Target, the energy transducer TonB of Prevotella histicola (possibly a single domain): MPSYRGGYTTFLHDFSTNFQYSNQIDNNIQTNIVVQYVINKKGRLVGARIFNKEDKDLSCFDKAVLEALEKVQNWTPGEYHHKKVNVIIKQTIQIDMH

Starting binder, an antibody Fv: VH: EVQLLESGGGLVQPGGSLRLSCAASGITLSSYYKMYWVRQAPGKGLEWIGSIYLNEGGKTYYADSAKGRFTISRDNSKNTLYLQMNSLRAEDTAVYYCARGVGRTPGGLDLWGQGTLVTVSS VL: DIQMTQSPSSLSASVGDRVTITCQASESINSLFFAWYQQKPGKAPKLLIYRASNLESGVPSRFSGSGSGTDFTLTISSLQPEDFATYYCQQRDVFADSPVTFGGGTKVEIK

Predicted complex (target, then binder):
Amino acid sequence: MPSYRGGYTTFLHDFSTNFQYSNQIDNNIQTNIVVQYVINKKGRLVGARIFNKEDKDLSCFDKAVLEALEKVQNWTPGEYHHKKVNVIIKQTIQIDMH
Amino acid sequence: EVQLLESGGGLVQPGGSLRLSCAASGITLSSYYKMYWVRQAPGKGLEWIGSIYLNEGGKTYYADSAKGRFTISRDNSKNTLYLQMNSLRAEDTAVYYCARGVGRTPGGLDLWGQGTLVTVSS
Amino acid sequence: DIQMTQSPSSLSASVGDRVTITCQASESINSLFFAWYQQKPGKAPKLLIYRASNLESGVPSRFSGSGSGTDFTLTISSLQPEDFATYYCQQRDVFADSPVTFGGGTKVEIK
């Protein structure tokens, strides 16, 4: 169970301040993006992807989400039986571009 | 000509209830809009009260000052947004605006009604 | 909770003056959802600037916005008679449930 320093609210804030997206969105409503990443045993976020989406199919919006996520590195590693382990995290982020 | 028009304001006693309407004309309230209620106490600044997405699901969100007392709803057949206000207090006295948010101007409210005055007083 | 502090709360200026209004957030915010509004007495607010620096359609080029992080500025390069009004900044965060926060306003008056 990795943890983000300052808790989940701080994680969301750091994500938000690193999120940049300039394309115009005429019909966008609210978007649920499912991300998957690893917090490795050194406490680094690596391997971020959009769940069930290949790299070749990533939209500009998807790439902006992943770029912001990769800048959010204030993690502590998960532990199992007193040893640091790699942990896969799957998470839904609700982004509103209105 | 495109406009939002609020109505239903008036004088109400503390603890009372009031329902405000926001009728759209010249545009149809689209599933692409996020609609807002924003209030302004006399001589004071703007305060967000709540929002509703007009898509299917129609999720609503409220400021702490409104949670549990105010409810946003809509009637697509009447092209109208509503604000039901219950358990009214003196500090709810304000001009109430409805406004539109769209993805072209993220976070910005590009269309406003003219407001309706609610006075909560004994 | 993010608080938006506008400065000054009021100012007096003459036609032709350069006017600068500031808005300071209590913590760093995303400029993508930062906006400025103009409000004249008895009227609803009118969107001037979105994304911190983009002019809304029909807004004169004498208006400009800048800033990022905690400090944002609205500038009127040469004040006109129709610009005497109260100005508000506004922000929200990127998430669907993010609250919207307005600054306290800056009233621009005739000197």

The site combines a helical face (Thr9, Leu12, His13, Phe15, Ser16, Thr17), strand residues (Gln30, Asn32, Ile93 to Asp96) and loops, including the terminal Met97 and His98. VL meets the helix and the strand around Ile95, while VH gathers around Gln30, Asp96 and His98. Antibody residues are marked VH or VL and numbered sequentially along each chain; unmarked residues belong to TonB.

All structures here are modeled, and every effect on binding is a prediction drawn from them, not a measurement. Each variant is compared with the parent sequence, the best design up to that point.

## VH position 36

VH Tyr36Glu replaces a CDR-H1 ring that only grazes His98. Against the parent sequence, the variant is predicted to be far worse. No reliable pose emerges. So slight a contact cannot explain the loss; the ring may support the surrounding loops in a way that a charged side chain cannot.

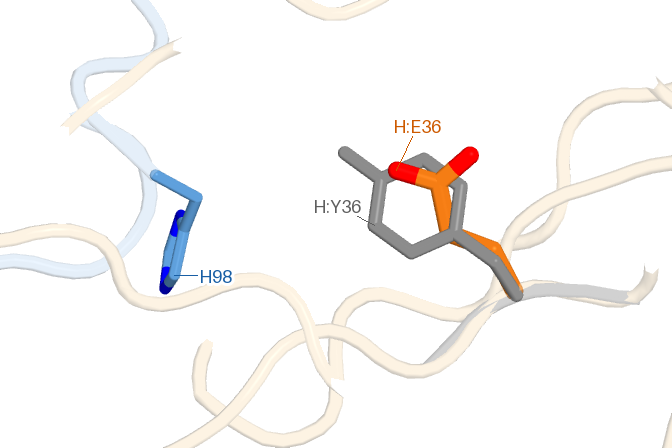
VH Tyr36Glu is laid onto the parent's pose near His98, with the old side chain gray, the new one orange and target residues blue. Dashes in these pictures mark polar contacts in a single prediction; the text follows the consensus of the predictions, so the two can differ.

## VH position 33

VH Tyr33Leu changes another CDR-H1 residue at the edge of His98. Predicted binding is steady. Leucine keeps the marginal contact, and the VH Gly103 backbone gains a hydrogen bond to Asn28. The ring appears dispensable in this setting, and the parent stays.

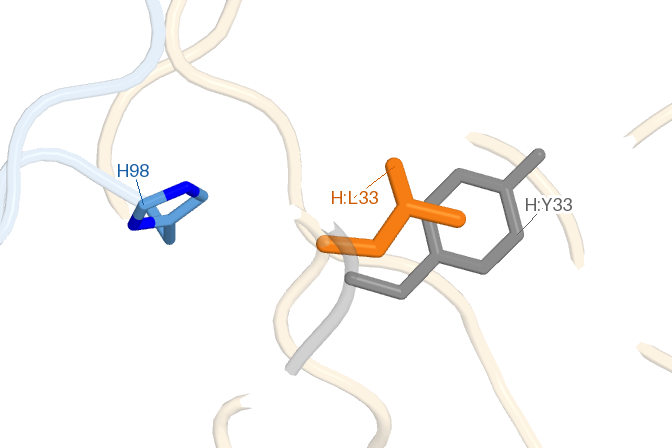
VH Tyr33Leu is shown beside His98.

## VH position 31

VH Ser31Thr adds a methyl group to a CDR-H1 residue with no stable target contact. The model gives unaltered binding. Threonine also stays clear of TonB, which probably explains the indifference, and serine is retained.

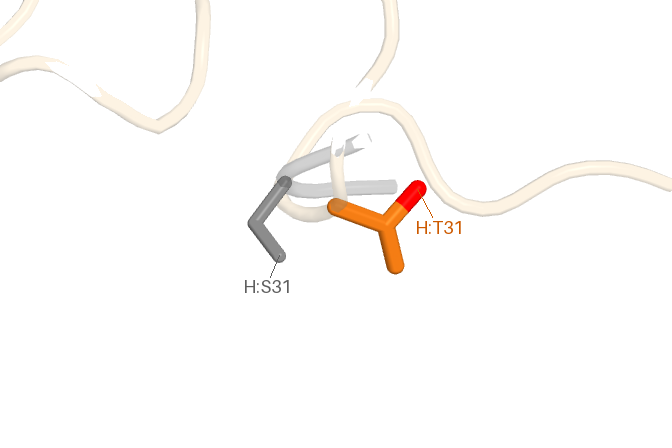
VH Ser31Thr is shown with no target residue close enough to draw.

## VH position 105

VH Thr105Tyr enlarges a CDR-H3 residue that has no lasting hold on the target. The predicted consequence is that binding worsens. Tyrosine only brushes His98, so the contacts offer little explanation; the loop may prefer the smaller, branched threonine.

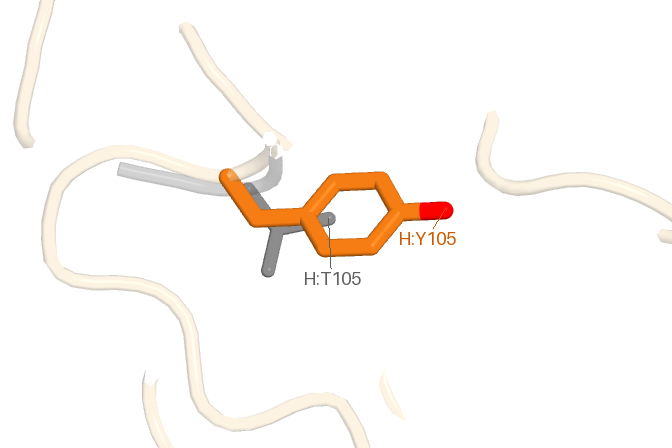
VH Thr105Tyr is shown without target residues, none being near enough.

## VH position 32

VH Tyr32Met replaces a CDR-H1 residue that rests on Asn27 and hydrogen-bonds through its backbone to His98. The variant is computed to bind better than the parent and takes its place. Methionine makes no stable target contact, while packing against His98 passes from VH Tyr53 to VH Tyr33. Any benefit seems indirect, perhaps a resettling of the loop.

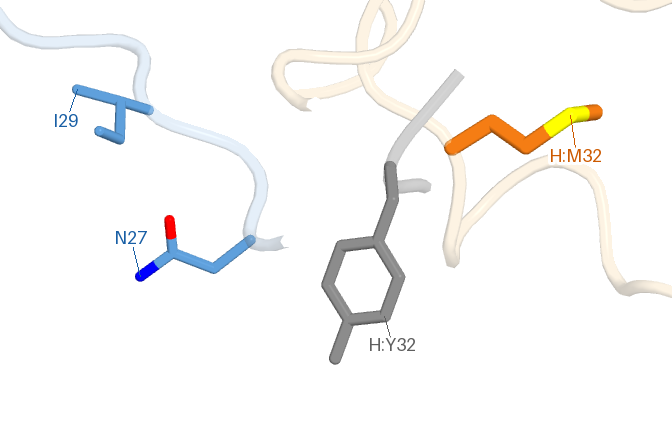
VH Tyr32Met is shown with Asn27 and Ile29.

## VL position 95

VL Phe95Val shrinks a CDR-L3 side chain that lies against Leu12, Phe15, Ser16 and Ile93. For this replacement, predicted binding is lower. Valine retains only Leu12 and Phe15, VL Val94 loses Ile95, and contacts around His13 and Ser16 rearrange. Valine is probably too short to span the hydrophobic surface between helix and strand.

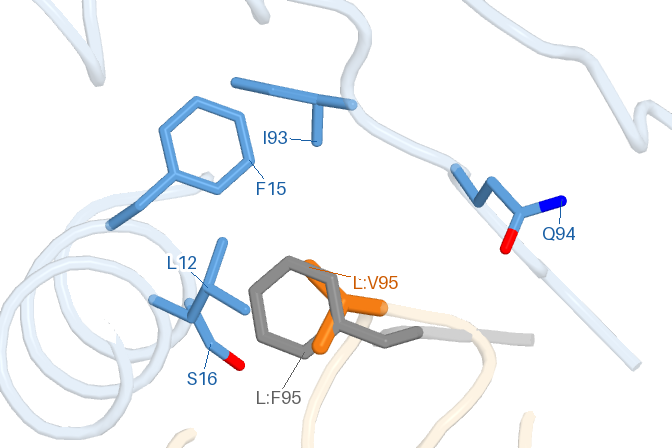
VL Phe95Val is shown among Leu12, Phe15, Ser16, Ile93 and Gln94.

## VL position 93

VL Asp93Trp replaces a CDR-L3 carboxylate that hydrogen-bonds to Ser16. The model predicts improved binding, and the variant becomes the parent. Tryptophan lies along Thr9, Leu12, His13 and Ser16. The VL Val94 backbone gains a hydrogen bond to Ser16, although VL Glu27 loses its packing on His13. The broad indole likely buries helical surface that aspartate leaves exposed, while Ser16 still has a polar partner.

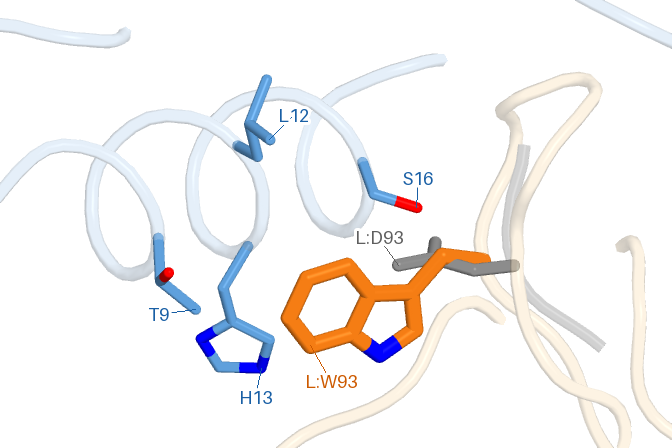
VL Asp93Trp is shown against Thr9, Leu12, His13 and Ser16.

## VH position 101

VH Gly101Phe puts a ring on a CDR-H3 residue that scarcely reaches His98. Binding is expected to worsen. Phenylalanine does pack against His98, and VL Glu27 and VL Ala96 gain contacts with His13 and Gln30. These additions do not explain the decline, but the loop may need glycine's flexibility or small size.

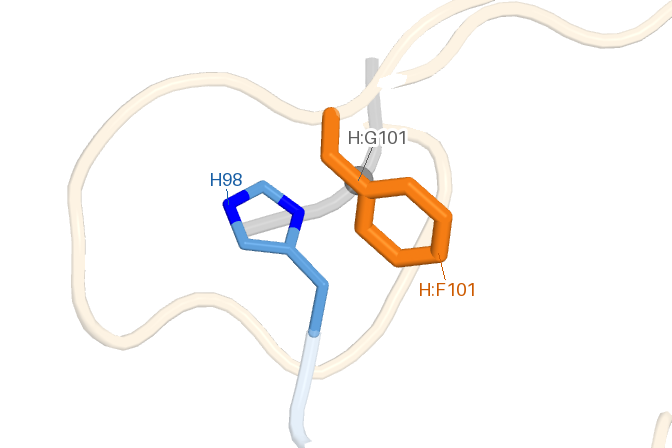
VH Gly101Phe is shown next to His98.

## VH 103 and VL 94

In VH Gly103Ser/VL Val94Leu, the original glycine hydrogen-bonds through its backbone to Asn28. The valine contacts Phe15, Ser16, Phe19 and Ile95, with backbone hydrogen bonds to Ser16 and Asp96. Relative to the parent, the pair is predicted to be worse.

Serine exchanges the Asn28 bond for packing on Met97. Leucine keeps valine's packing partners but loses the Ser16 bond, and VL Ala96 loses its backbone pairing with Gln94. The longer side chain may displace CDR-L3, though the two effects cannot be separated.

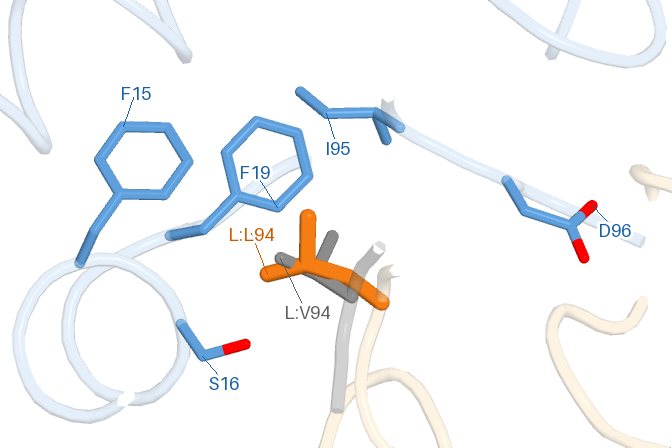
VL Val94Leu is shown with Phe15, Ser16, Phe19, Ile95 and Asp96.

## VH positions 53 and 101

VH Tyr53Gln/Gly101His replaces a CDR-H2 tyrosine that packs on Gln30 and Asp96 and hydrogen-bonds to the latter, along with the glycine near His98. Computed binding is lower. Glutamine keeps the Gln30 contact and the hydrogen bond, histidine meets His98, and the VH Tyr33 backbone bonds to Gln30. However, VL Arg92 loses its packing and salt bridge with Asp96, a plausible cost that cannot be assigned to either replacement alone.

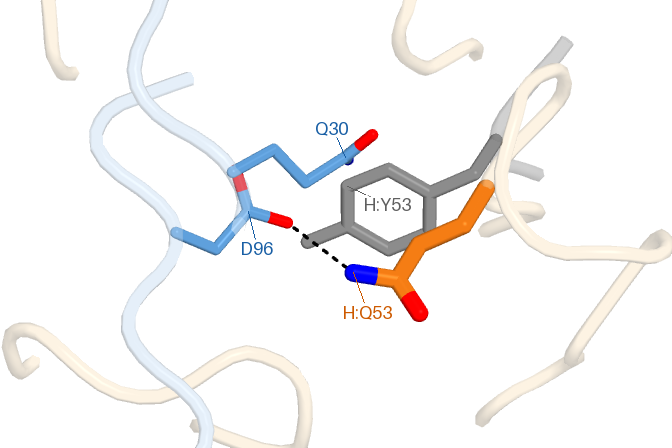
VH Tyr53Gln is shown with Gln30 and Asp96.

## VH position 33 in the current parent

VH Tyr33Leu now replaces a ring that contacts both Asn28 and His98. Modeled binding is essentially unaltered. Leucine keeps only His98, suggesting that the Asn28 contact is worth little. Tyrosine stays.

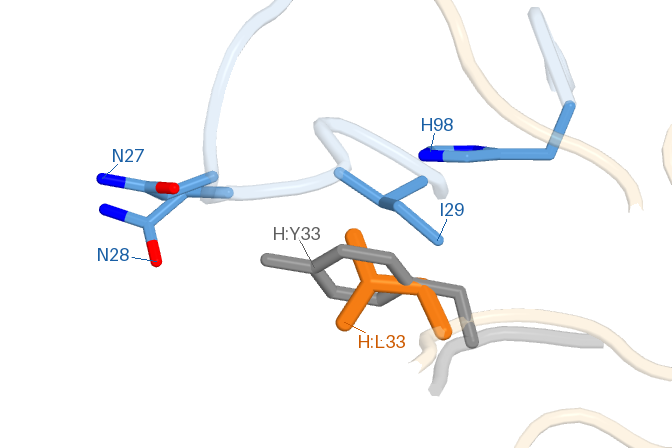
VH Tyr33Leu is shown with Asn27, Asn28, Ile29 and His98.

## VH positions 53 and 103

VH Tyr53Leu/Gly103Ser replaces the tyrosine lying on Gln30 and Asp96 and the glycine bonded to Asn28. The prediction is that binding improves, and both replacements enter the parent sequence.

Leucine keeps only Gln30, and VL Arg92 loses its packing on Asp96 but retains the salt bridge. Serine hydrogen-bonds to the Asn27 backbone and packs against Met97 and His98, while VH Tyr33 gains packing and a backbone bond with Gln30. A small hydroxyl side chain plausibly helps tie these loops together. Neither replacement is tested alone, however, and the same serine appears in the unfavorable pairing with VL Val94Leu.

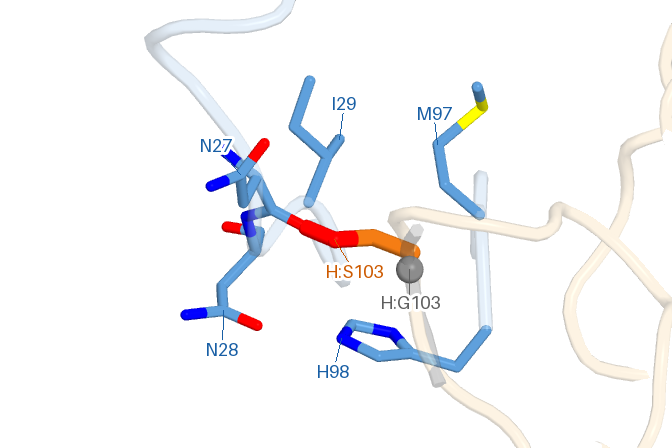
VH Gly103Ser is shown with Asn27, Asn28, Ile29, Met97 and His98.

## VH 34 and VL 51

VH Lys34Phe/VL Arg51Tyr removes two positive charges. The CDR-H1 lysine forms a salt bridge with Asp96 and rests on His98, whereas the CDR-L2 arginine only skims Gln24. The variant is predicted to be far worse than its parent, and no dependable pose is found. Depriving Asp96 of a charged partner is the likelier cause, although the arginine replacement may contribute.

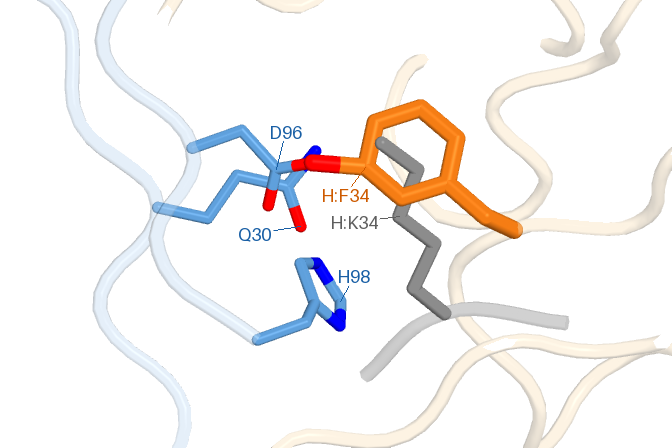
VH Lys34Phe is shown with Gln30, Asp96 and His98.

## VH 56 and VL 29

VH Glu56Gln/VL Ile29Lys alters a CDR-H2 glutamate lying against Gln30 and a CDR-L1 isoleucine that hardly reaches Thr17. Predicted binding is far lower. The complex has no credible pose, so new contacts cannot be read. One possibility is that the isoleucine supports its loop from within, where a charge would be costly.

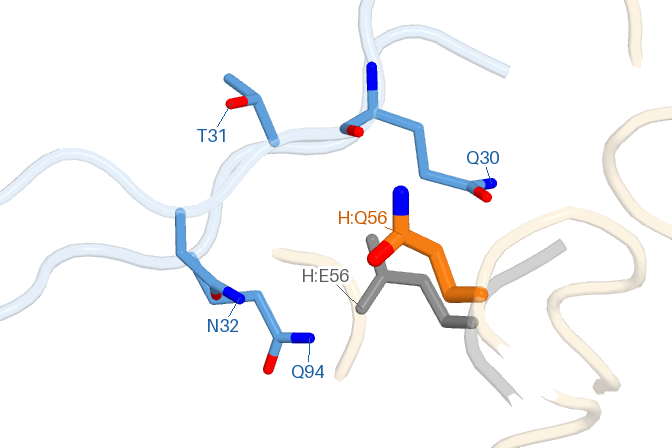
VH Glu56Gln is laid onto the parent's pose near Gln30, Thr31, Asn32 and Gln94.

## VL position 95 in the current parent

VL Phe95Ile substitutes a branched side chain for the ring touching Leu12, Phe15, Ser16 and Ile93. The model indicates impaired binding. Like valine, isoleucine reaches only Leu12 and Phe15. New contacts from VH Tyr36 to His98 and VL Glu27 to His13 do not compensate. Hydrophobicity alone seems insufficient without the ring's reach.

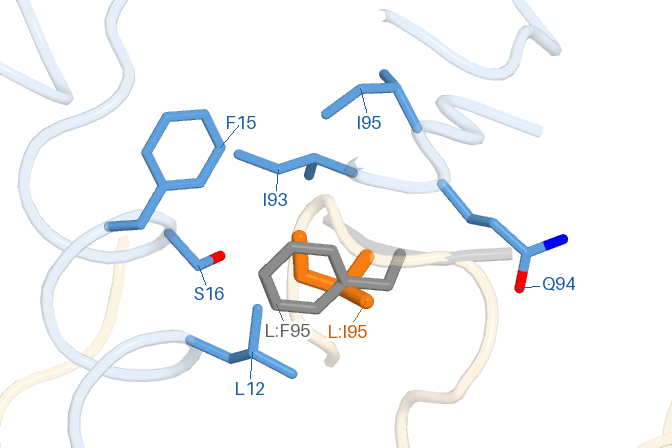
VL Phe95Ile is shown with Leu12, Phe15, Ser16, Ile93, Gln94 and Ile95.

## VH position 102

VH Val102Ser makes a CDR-H3 residue on the fringe of Met97 and His98 polar. Binding is expected to hold. Serine is equally peripheral, so side-chain character probably matters little here, and the parent is kept.

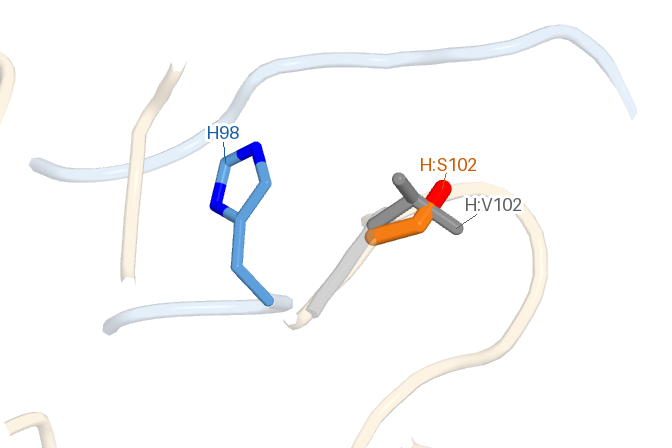
VH Val102Ser is shown near His98.

## VH position 56

VH Glu56Met removes the charge from the side chain lying against Gln30. Variant and parent are predicted to be equivalent, and glutamate stays. Methionine makes the same contact, implying that the charge is unnecessary. This also points toward VL Ile29Lys as the source of the earlier paired loss, without proving it.

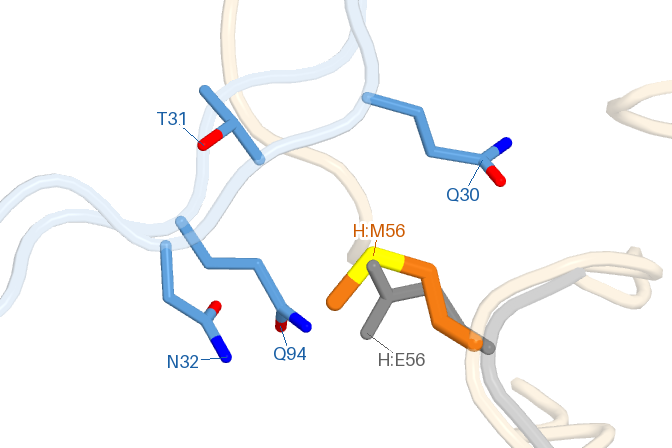
VH Glu56Met is shown with Gln30, Thr31, Asn32 and Gln94.

## VH positions 33 and 101

VH Tyr33Leu/Gly101Ala replaces the glycine beside His98 and a tyrosine that now contacts Asn28, Gln30 and His98, with a backbone bond to Gln30. For this pair, computed binding is lower.

Leucine loses Gln30. Alanine packs on His98 and VH Gly107 gains a backbone bond to it, but VH Tyr36 loses its hydrogen bond there and VH Ser103 loses its packing on Met97 and His98. Even a methyl group at VH 101 may crowd the terminus, though leucine could also cost more in this parent than in earlier ones.

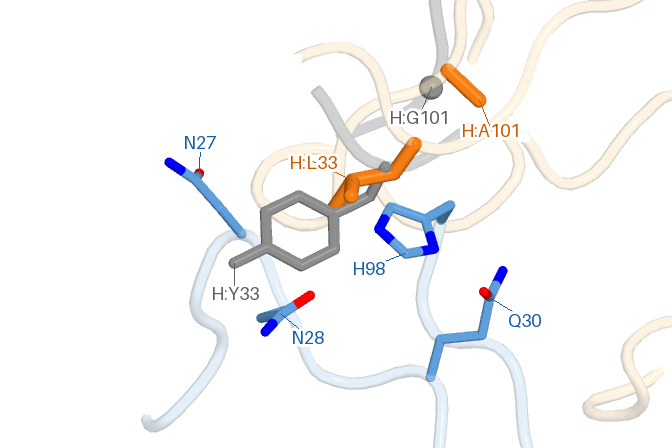
VH Tyr33Leu/Gly101Ala is shown with Asn27, Asn28, Gln30 and His98.

## What the predictions favor

The best design carries VH Tyr32Met/Tyr53Leu/Gly103Ser and VL Asp93Trp. It is predicted to bind far better than the starting antibody, with a confidently modeled interface.

Final sequence: VH: EVQLLESGGGLVQPGGSLRLSCAASGITLSSMYKMYWVRQAPGKGLEWIGSILLNEGGKTYYADSAKGRFTISRDNSKNTLYLQMNSLRAEDTAVYYCARGVSRTPGGLDLWGQGTLVTVSS VL: DIQMTQSPSSLSASVGDRVTITCQASESINSLFFAWYQQKPGKAPKLLIYRASNLESGVPSRFSGSGSGTDFTLTISSLQPEDFATYYCQQRWVFADSPVTFGGGTKVEIK

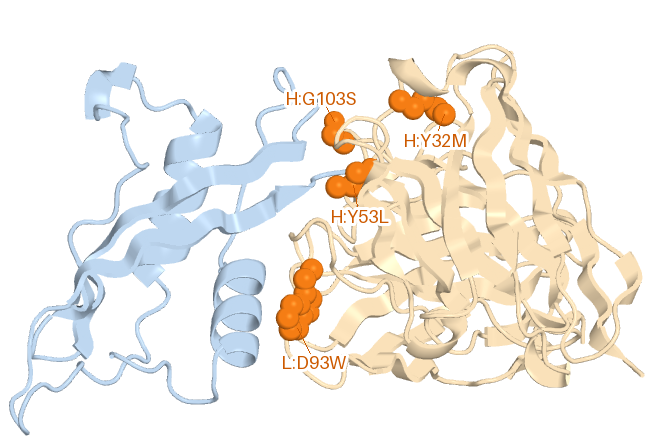
The final complex is shown with the target pale blue, the binder pale orange and side chains that differ from the start as orange spheres.

On the helix and adjoining strand, the predictions favor broad aromatic side chains in CDR-L3: VL Trp93 along Thr9 to Ser16, and VL Phe95 spanning Leu12, Phe15 and Ile93. The compact VL Val94 sits between them and, with VL Ala96, pairs its backbone with the target strand.

At the terminus, the favored arrangement gives Asp96 two positive partners, VH Lys34 and VL Arg92, and surrounds His98 with VH Tyr33, VH Tyr36 and VH Ser103. That serine is favored in combination with VH Leu53, which rests on Gln30. VH Met32 is preferred to tyrosine despite lacking a stable contact, while VH 31, 56 and 102 tolerate the single replacements tried.

The predictions argue against smaller branched residues at VL 95, glutamate at VH 36 and tyrosine at VH 105. Every variant that adds a side chain at VH 101 also fares worse, even though each packs against His98. On the weaker evidence of paired replacements, it also seems prudent to avoid removing the charge at VH 34, lengthening VL 94 or placing a charge at VL 29.